The site considered here, on a bacterial phytanoyl-CoA dioxygenase, posed a problem of mixed chemistry. Amides, hydroxyls and charged groups lay among aromatic and aliphatic side chains, on a surface built from helix, strand and loop. A nanobody had to cover the nonpolar parts without burying the polar groups unpartnered. All structures and outcomes below were computed by a structure prediction model, and none was tested experimentally.

Target sequence: MNQNCQGLSKHEVQQYHDNGWIGPLTLISELEMAEFRKRLDIEIFEPALESKIDEKNFCHNRHLDNSTVYQLLTHPNLAKKAESILGPDIVLWRSNFQLKLPLSQQDEWDTGVPWHQDSAYFQPSPNVILSAWIAIDHVEKSNGCMQILSGSHKKLCPHIQNDGLEMFEKTADIDAFEPNNSIFIELNPGEFIFFDGSTLHSSLPNKSETRRLGISPRLTVPFVNLGERWSNSALMLTGKDYMGNFDIMLPPSL

Starting nanobody (VHH): QVQLVESGGGLVQPGGSLRLSCAASGFTISNNLMTWVRQAPGKGPEWIATIFAYGATLYDDSTKGRFTISRDNAKNTLYLQMTSLKPEDTALYYCAKVTEMTLRGTELEIDYRGPGTQVTVSS

Numbering runs sequentially along each chain and follows no antibody scheme. Each design was made by mutating the best nanobody so far, called the reference, and was compared with it. The first reference was the starting sequence, which the model could not place reliably on the target.

The first design carried Asn32Gly/Leu58Val, in CDR1 and CDR2, where neither original residue had assignable contacts. It scored about level with the reference and was not kept. Its placement was just as uncertain, so it revealed little about either position.

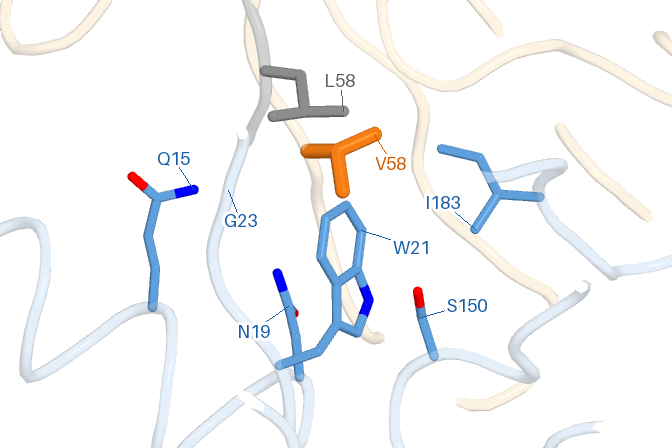
Leu58Val near target Asn19, Trp21 and Ile183, with the old side chain in gray, the new one in orange and target residues in blue. Here and below, any dashes link polar atoms that lie close in one sampled model; the text goes by what most predictions agree on, which may be fewer bonds.

Arg104Lys exchanged one cationic side chain for another in CDR3, again with no known partners for the old residue. The calculation disfavored it. The charge was conserved, and without a dependable complex the loss could not be traced to any contact.

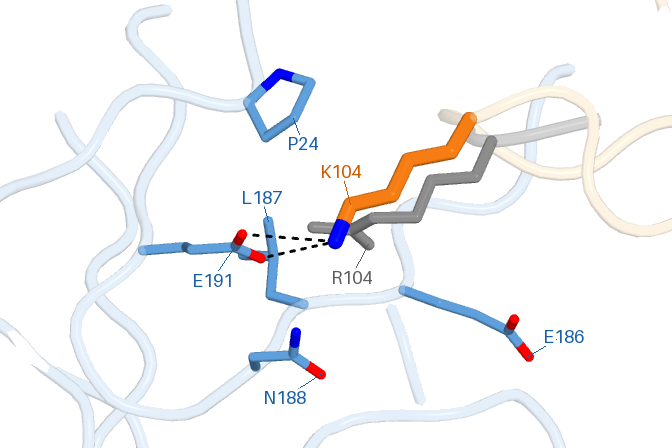
Arg104Lys with target Pro24, Glu186 and Glu191.

Ala56Gly removed a methyl group from a CDR2 residue whose contacts were likewise undefined. The result was a large predicted gain, and this design became the reference. The nanobody now had a defined position, with Gly56 just grazing target Asn19. Glycine probably let the loop approach the target helix more closely, or allowed a backbone conformation that is costly for other residues.

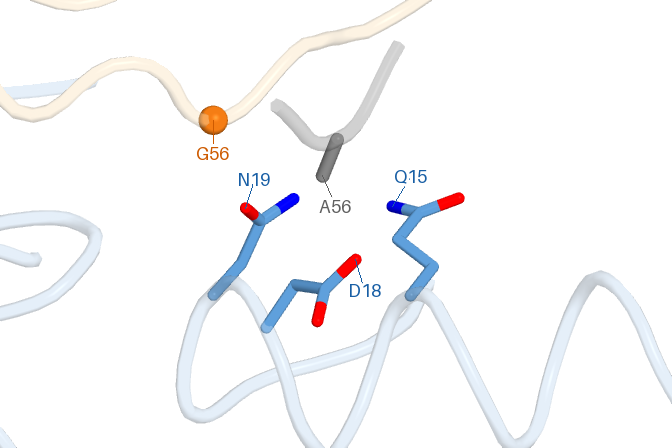
Ala56Gly beside target Gln15, Asp18 and Asn19.

Ala53Pro altered a CDR2 residue that had a backbone hydrogen bond to target Asn181. It scored below the reference. Proline rested against Asn181 without that bond, and binder Tyr54 lost its hold on target Asn19. Binder Asn31 gained a backbone bond to target Asn181, while binder Phe52 shifted from there to target Asn19 and Ile183. Proline lacks an amide hydrogen and restricts the backbone, and either property could have unsettled the loop.

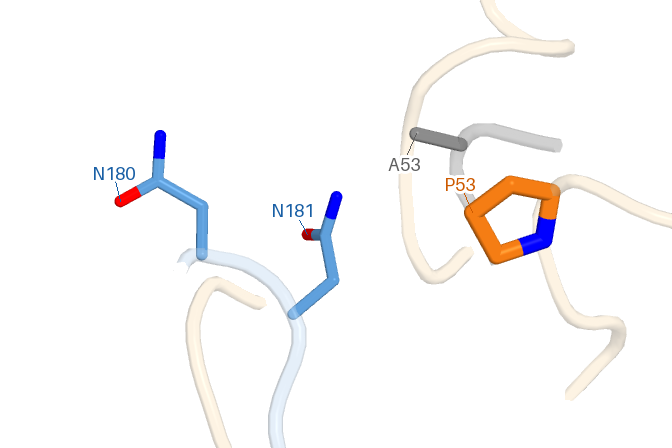
Ala53Pro next to target Asn180 and Asn181.

Leu58Gln put an amide in place of a CDR2 leucine that lay against target Trp21. Predicted affinity decreased. The glutamine hydrogen-bonded to the backbone of target Gly23, and binder Phe52 moved onto target Asn19, Trp21 and Ile183, but binder Ala53 and Tyr54 lost their bonds to target Asn181 and Asn19, respectively. The new polar contact apparently did not repay these losses and the loss of leucine packing.

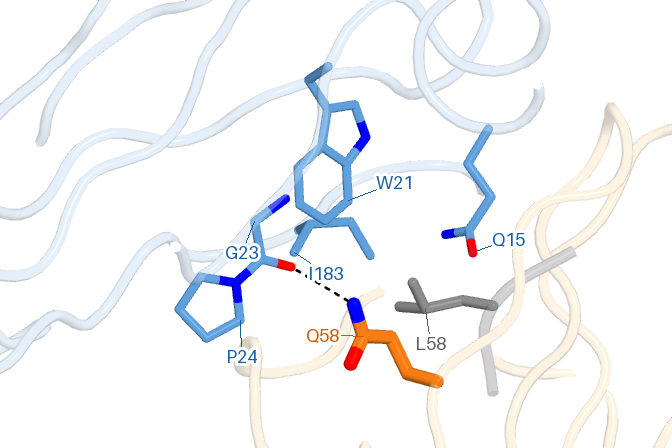
Leu58Gln with target Trp21, Gly23 and Pro24.

Tyr54Gly deleted a CDR2 side chain from a residue that hydrogen-bonded to target Asn19 and Ser150 and also touched Gly151 and Asn181. This design was superior by the score and became the reference, now carrying Tyr54Gly/Ala56Gly. Gly54 only brushed target Lys154, but binder Phe52 settled against target Asn19, and Met101 in CDR3 gained a main-chain hydrogen bond with target Ser182. Despite its contacts, the tyrosine may have kept the nanobody from seating well against the target strand.

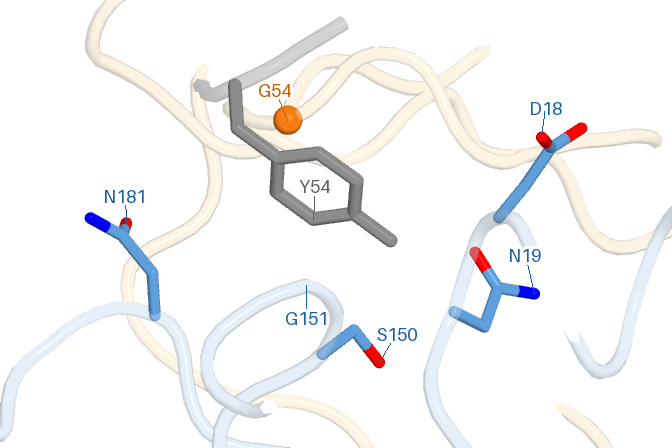
Tyr54Gly among target Asn19, Ser150, Gly151 and Asn181.

Phe52Leu replaced the CDR2 ring that lay against target Asn19 and Ser150. Predicted affinity was essentially unchanged, and the reference stayed. Leucine touched target Asn19, Trp21 and Ile183, binder Leu33 and Leu103 also reached Ile183, and binder Asn31 gained a backbone bond to target Asn181. In exchange, binder Thr57, Leu58 and Leu103 gave up contacts with target Asn19, Trp21 and Ile185, respectively. The two arrangements seemed to be of similar worth.

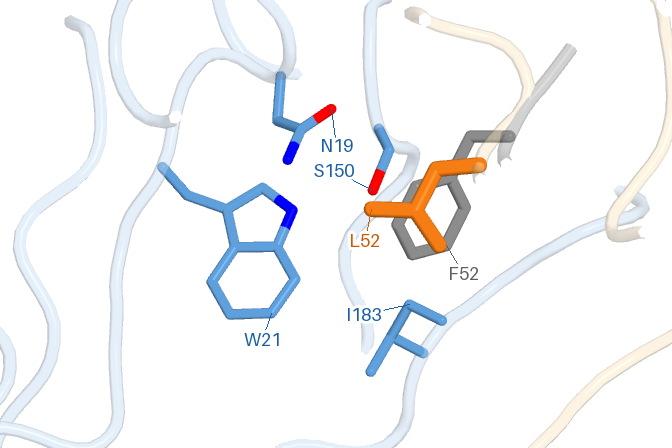
Phe52Leu with target Asn19, Trp21, Ser150 and Ile183.

Ala53Pro was then tried with glycine at binder position 54, a setting in which Ala53 had no persistent target contact. The design was inferior by the score. Proline only skimmed target Asn181, and although binder Asn31 bonded to that residue, binder Thr57 lost its backbone bond to target Asn19 and binder Leu103 left target Ile185. Since alanine had no bond to the target to lose this time, backbone restriction was the likelier cause of both proline results.

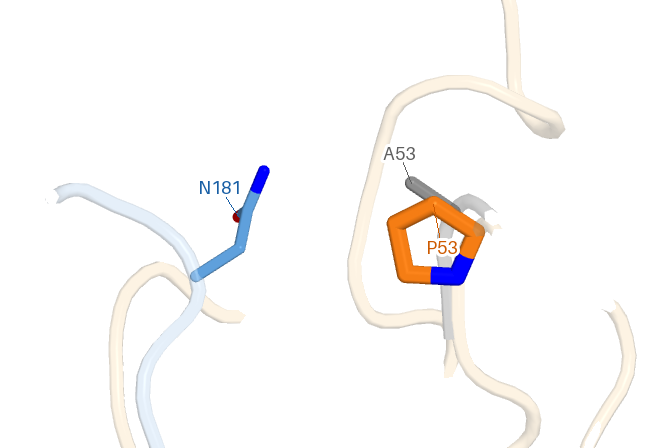
Ala53Pro beside target Asn181.

Gly54Asp/Leu103Arg introduced charges into CDR2 and CDR3. Gly54 had scarcely met target Lys154, whereas Leu103 lay against target Trp21, Gly23, Pro24 and Ile185 and paired its backbone with Phe184. A large predicted loss followed. Asp54 touched target Gly151, and Arg103 lay along target Trp21 and Ile183 with main-chain bonds to Phe184 and Glu186. Among other changes, binder Met101 lost its bond with target Ser182. A charge on the nonpolar patch was a plausible cause, but the effects of the two mutations could not be separated.

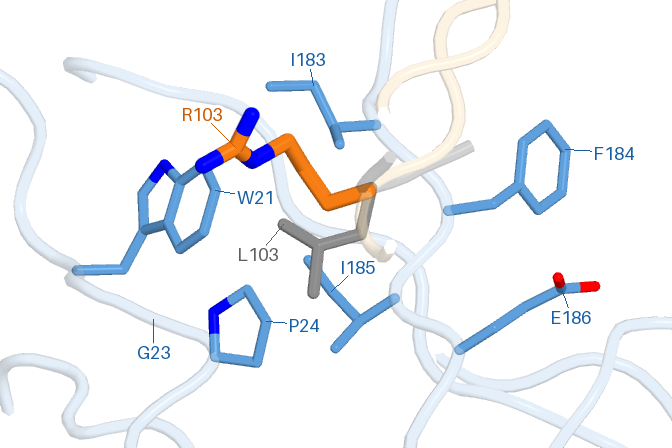
Leu103Arg amid target Trp21, Pro24, Ile183, Phe184 and Glu186.

Gly56Thr added a branched side chain where glycine lightly touched target Asp18 and Asn19. It scored far below the reference. Threonine contacted target Gln15 and hydrogen-bonded to Asn19, but its neighbor, binder Thr57, lost its backbone bonds to both. The side chain appeared to make its own contacts at the expense of the loop's fit against the helix.

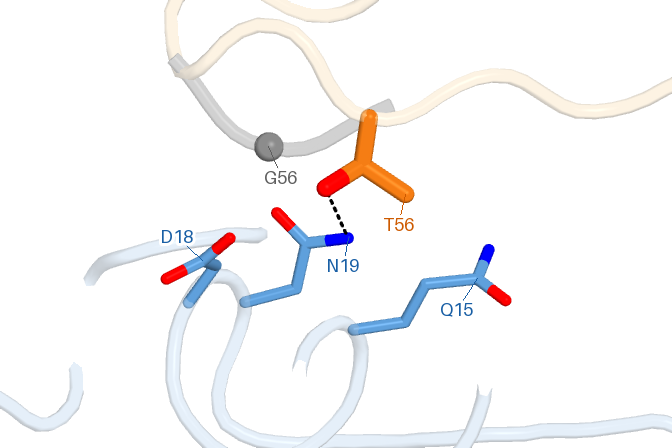
Gly56Thr facing target Gln15, Asp18 and Asn19.

Gly56Ala restored the starting residue at that same light contact with target Asp18 and Asn19. The calculation strongly disfavored it. Alanine leaned on Asn19 and no other contact changed, so contacts alone did not explain the size of the loss. Taken with the threonine result, it suggested that this position needed the small size or backbone freedom of glycine.

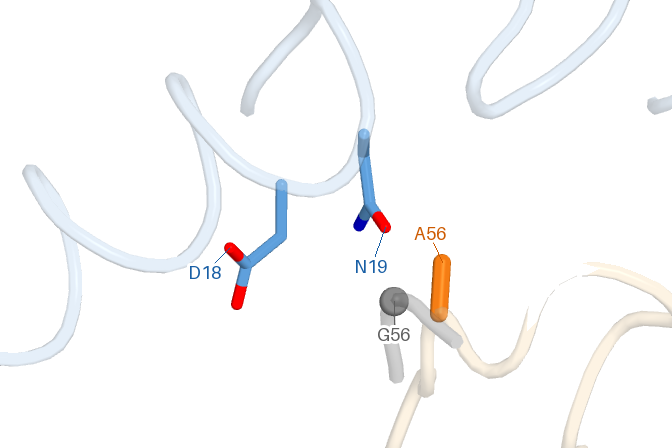
Gly56Ala next to target Asp18 and Asn19.

Met101Trp enlarged a CDR3 residue that rested on target Ile183 and shared main-chain hydrogen bonds with Ser182 and Phe184. Predicted affinity decreased sharply, and the model no longer settled on a reliable complex. A rigid indole may not have fitted where flexible methionine did, which would also have endangered the backbone pairing.

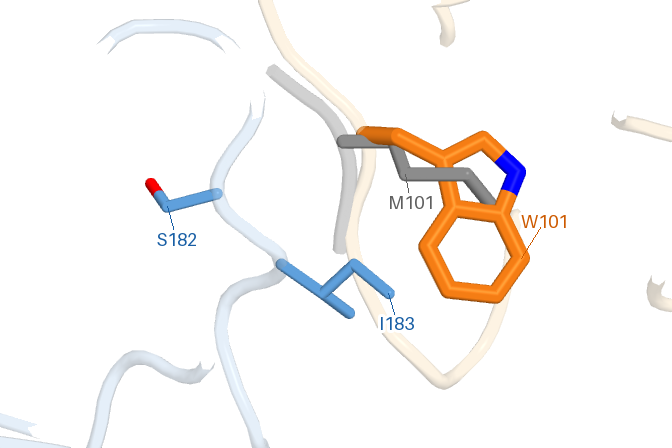
Met101Trp with target Ser182 and Ile183.

Asn32Tyr/Arg104Ser changed a CDR1 residue that grazed target Asn181, along with the arginine that lay against target Pro24 and formed a salt bridge with Glu191. The pair was far inferior by the score, and its placement was too uncertain to assign contacts. Serine could not have kept the salt bridge, although the bulk of tyrosine might also have contributed.

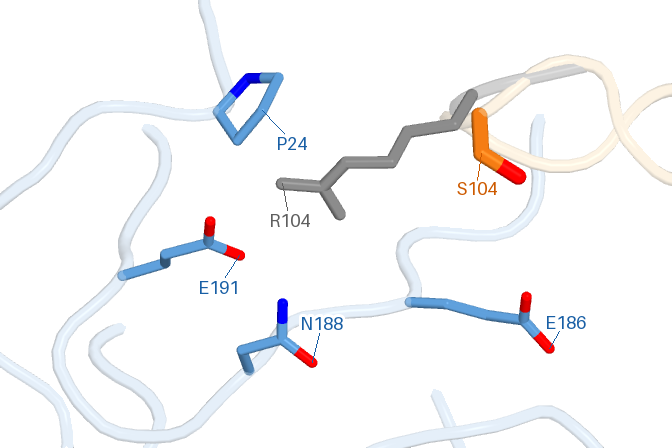
Arg104Ser near target Pro24, Glu186 and Glu191.

Val98Ser made a residue at the base of CDR3 polar, where valine had only a glancing contact with target Asn181. This brought a predicted loss. Serine had no lasting target contact, while binder Leu33 and Thr106 gained hydrogen bonds to target Asn181 and Glu186, respectively. These contacts did not account for the result. Valine may have supported the loop from within the nanobody.

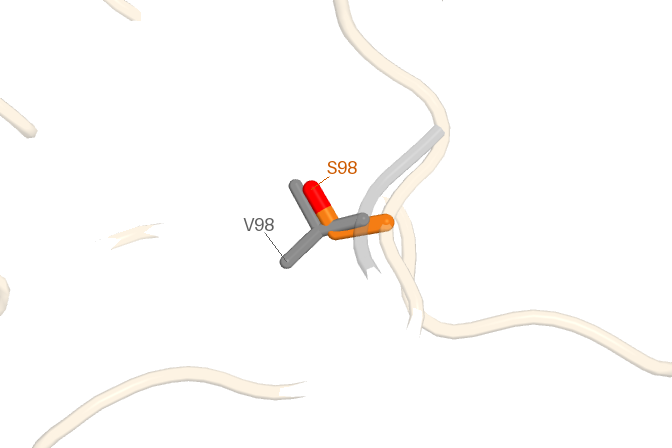
Val98Ser, with no target residue close enough to be drawn.

Leu103Asn substituted an amide of similar size for the leucine that covered target Trp21, Gly23, Pro24 and Ile185 and paired with the Phe184 backbone. It scored far below the reference, and no trustworthy binding mode remained. Burying an amide costs it its hydrogen bonds to water, and this largely nonpolar patch probably offered little in return. The earlier design containing Leu103Arg was consistent with that reading.

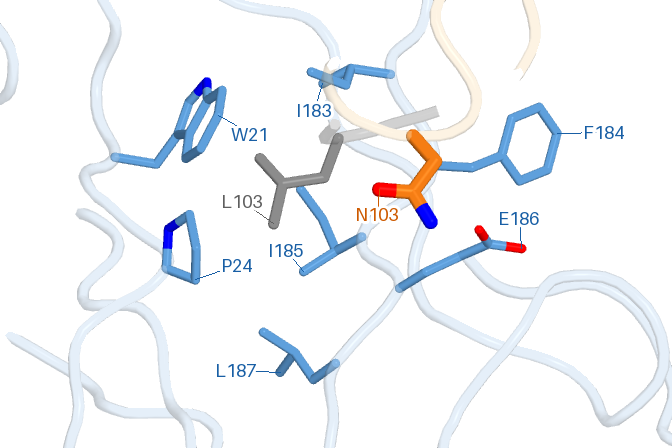
Leu103Asn laid onto the reference pose, with target Trp21, Pro24, Phe184 and Ile185.

Phe52Leu/Glu100Trp replaced the ring lying against target Asn19 and Ser150, together with a CDR3 glutamate that formed a salt bridge with target Lys141 and touched Phe184. Predicted affinity increased, and both mutations were carried forward. Leu52 contacted target Asn19, Trp21, Ser150 and Ile183, while Trp100 lay against target Lys141 and Phe184. Binder Asn31 and Leu33 gained backbone bonds to target Asn181, and Leu33 reached target Ile183, whereas binder Thr57 and Leu58 released target Asn19 and Trp21. Because Phe52Leu alone had been neutral on the same reference, the gain pointed to Glu100Trp, either by itself or in concert with the leucine. An indole covering the lysine chain and phenyl ring may have been worth more than the ion pair.

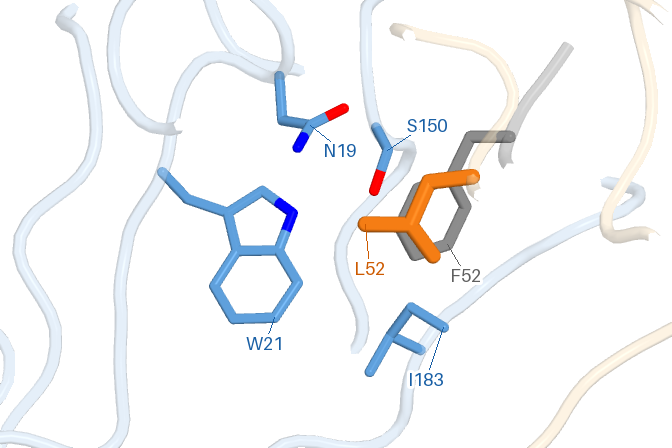
Phe52Leu, from the paired design, among target Asn19, Trp21, Ser150 and Ile183.

Thr102Met/Arg104Leu made two CDR3 positions more hydrophobic. Thr102 had rested against target Glu186, and Arg104 had touched target Pro24 and paired with Glu191. The predicted loss was large, and the nanobody could no longer be positioned with confidence. Nonpolar residues probably suited this acidic stretch poorly, though neither mutation was tested alone.

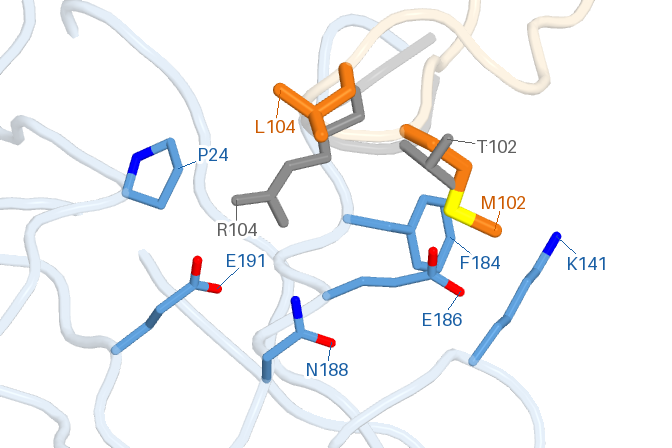
Thr102Met/Arg104Leu with target Pro24, Glu186 and Glu191.

The best design overall carried Phe52Leu/Tyr54Gly/Ala56Gly/Glu100Trp. It scored far above the start, and its interface was predicted with confidence.

Final nanobody: QVQLVESGGGLVQPGGSLRLSCAASGFTISNNLMTWVRQAPGKGPEWIATILAGGGTLYDDSTKGRFTISRDNAKNTLYLQMTSLKPEDTALYYCAKVTWMTLRGTELEIDYRGPGTQVTVSS

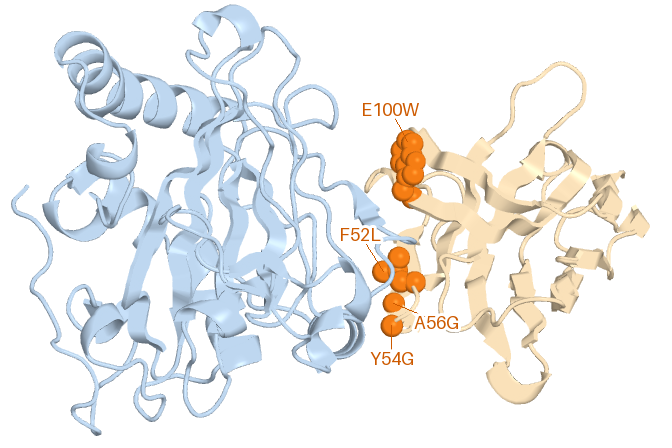
The whole final complex, with the target in pale blue, the binder in pale orange and the side chains that differ from the start as orange spheres.

For this target, the predictions favored a CDR3 that paired its backbone with the target's, through binder Thr99, Met101 and Leu103 along target Asn181 to Phe184. Around that pairing they favored methionine at binder position 101 over target Ile183, leucine at 103 on the patch around target Trp21 and Pro24, and tryptophan at 100, tested only alongside Leu52, against target Lys141 and Phe184. Binder Arg104 and Glu107 supplied salt bridges to target Glu191 and Lys141, respectively, although Glu107 was never varied. Binder Thr102 lay beside target Glu186, and the CDR1 backbone at Asn31 and Leu33 held target Asn181.

In CDR2 the calculation preferred glycine at 54 and especially at 56, next to target Asn19, with binder Thr57 bonded to target Gln15 and a hydrophobic residue at binder position 52. It disfavored alanine or threonine at 56, proline at 53, tryptophan at 101, and the polar replacements tried at 58, 98 and 103. Every design that replaced binder Arg104 also scored lower, though only the lysine was tested alone, and that before the nanobody had a reliable placement.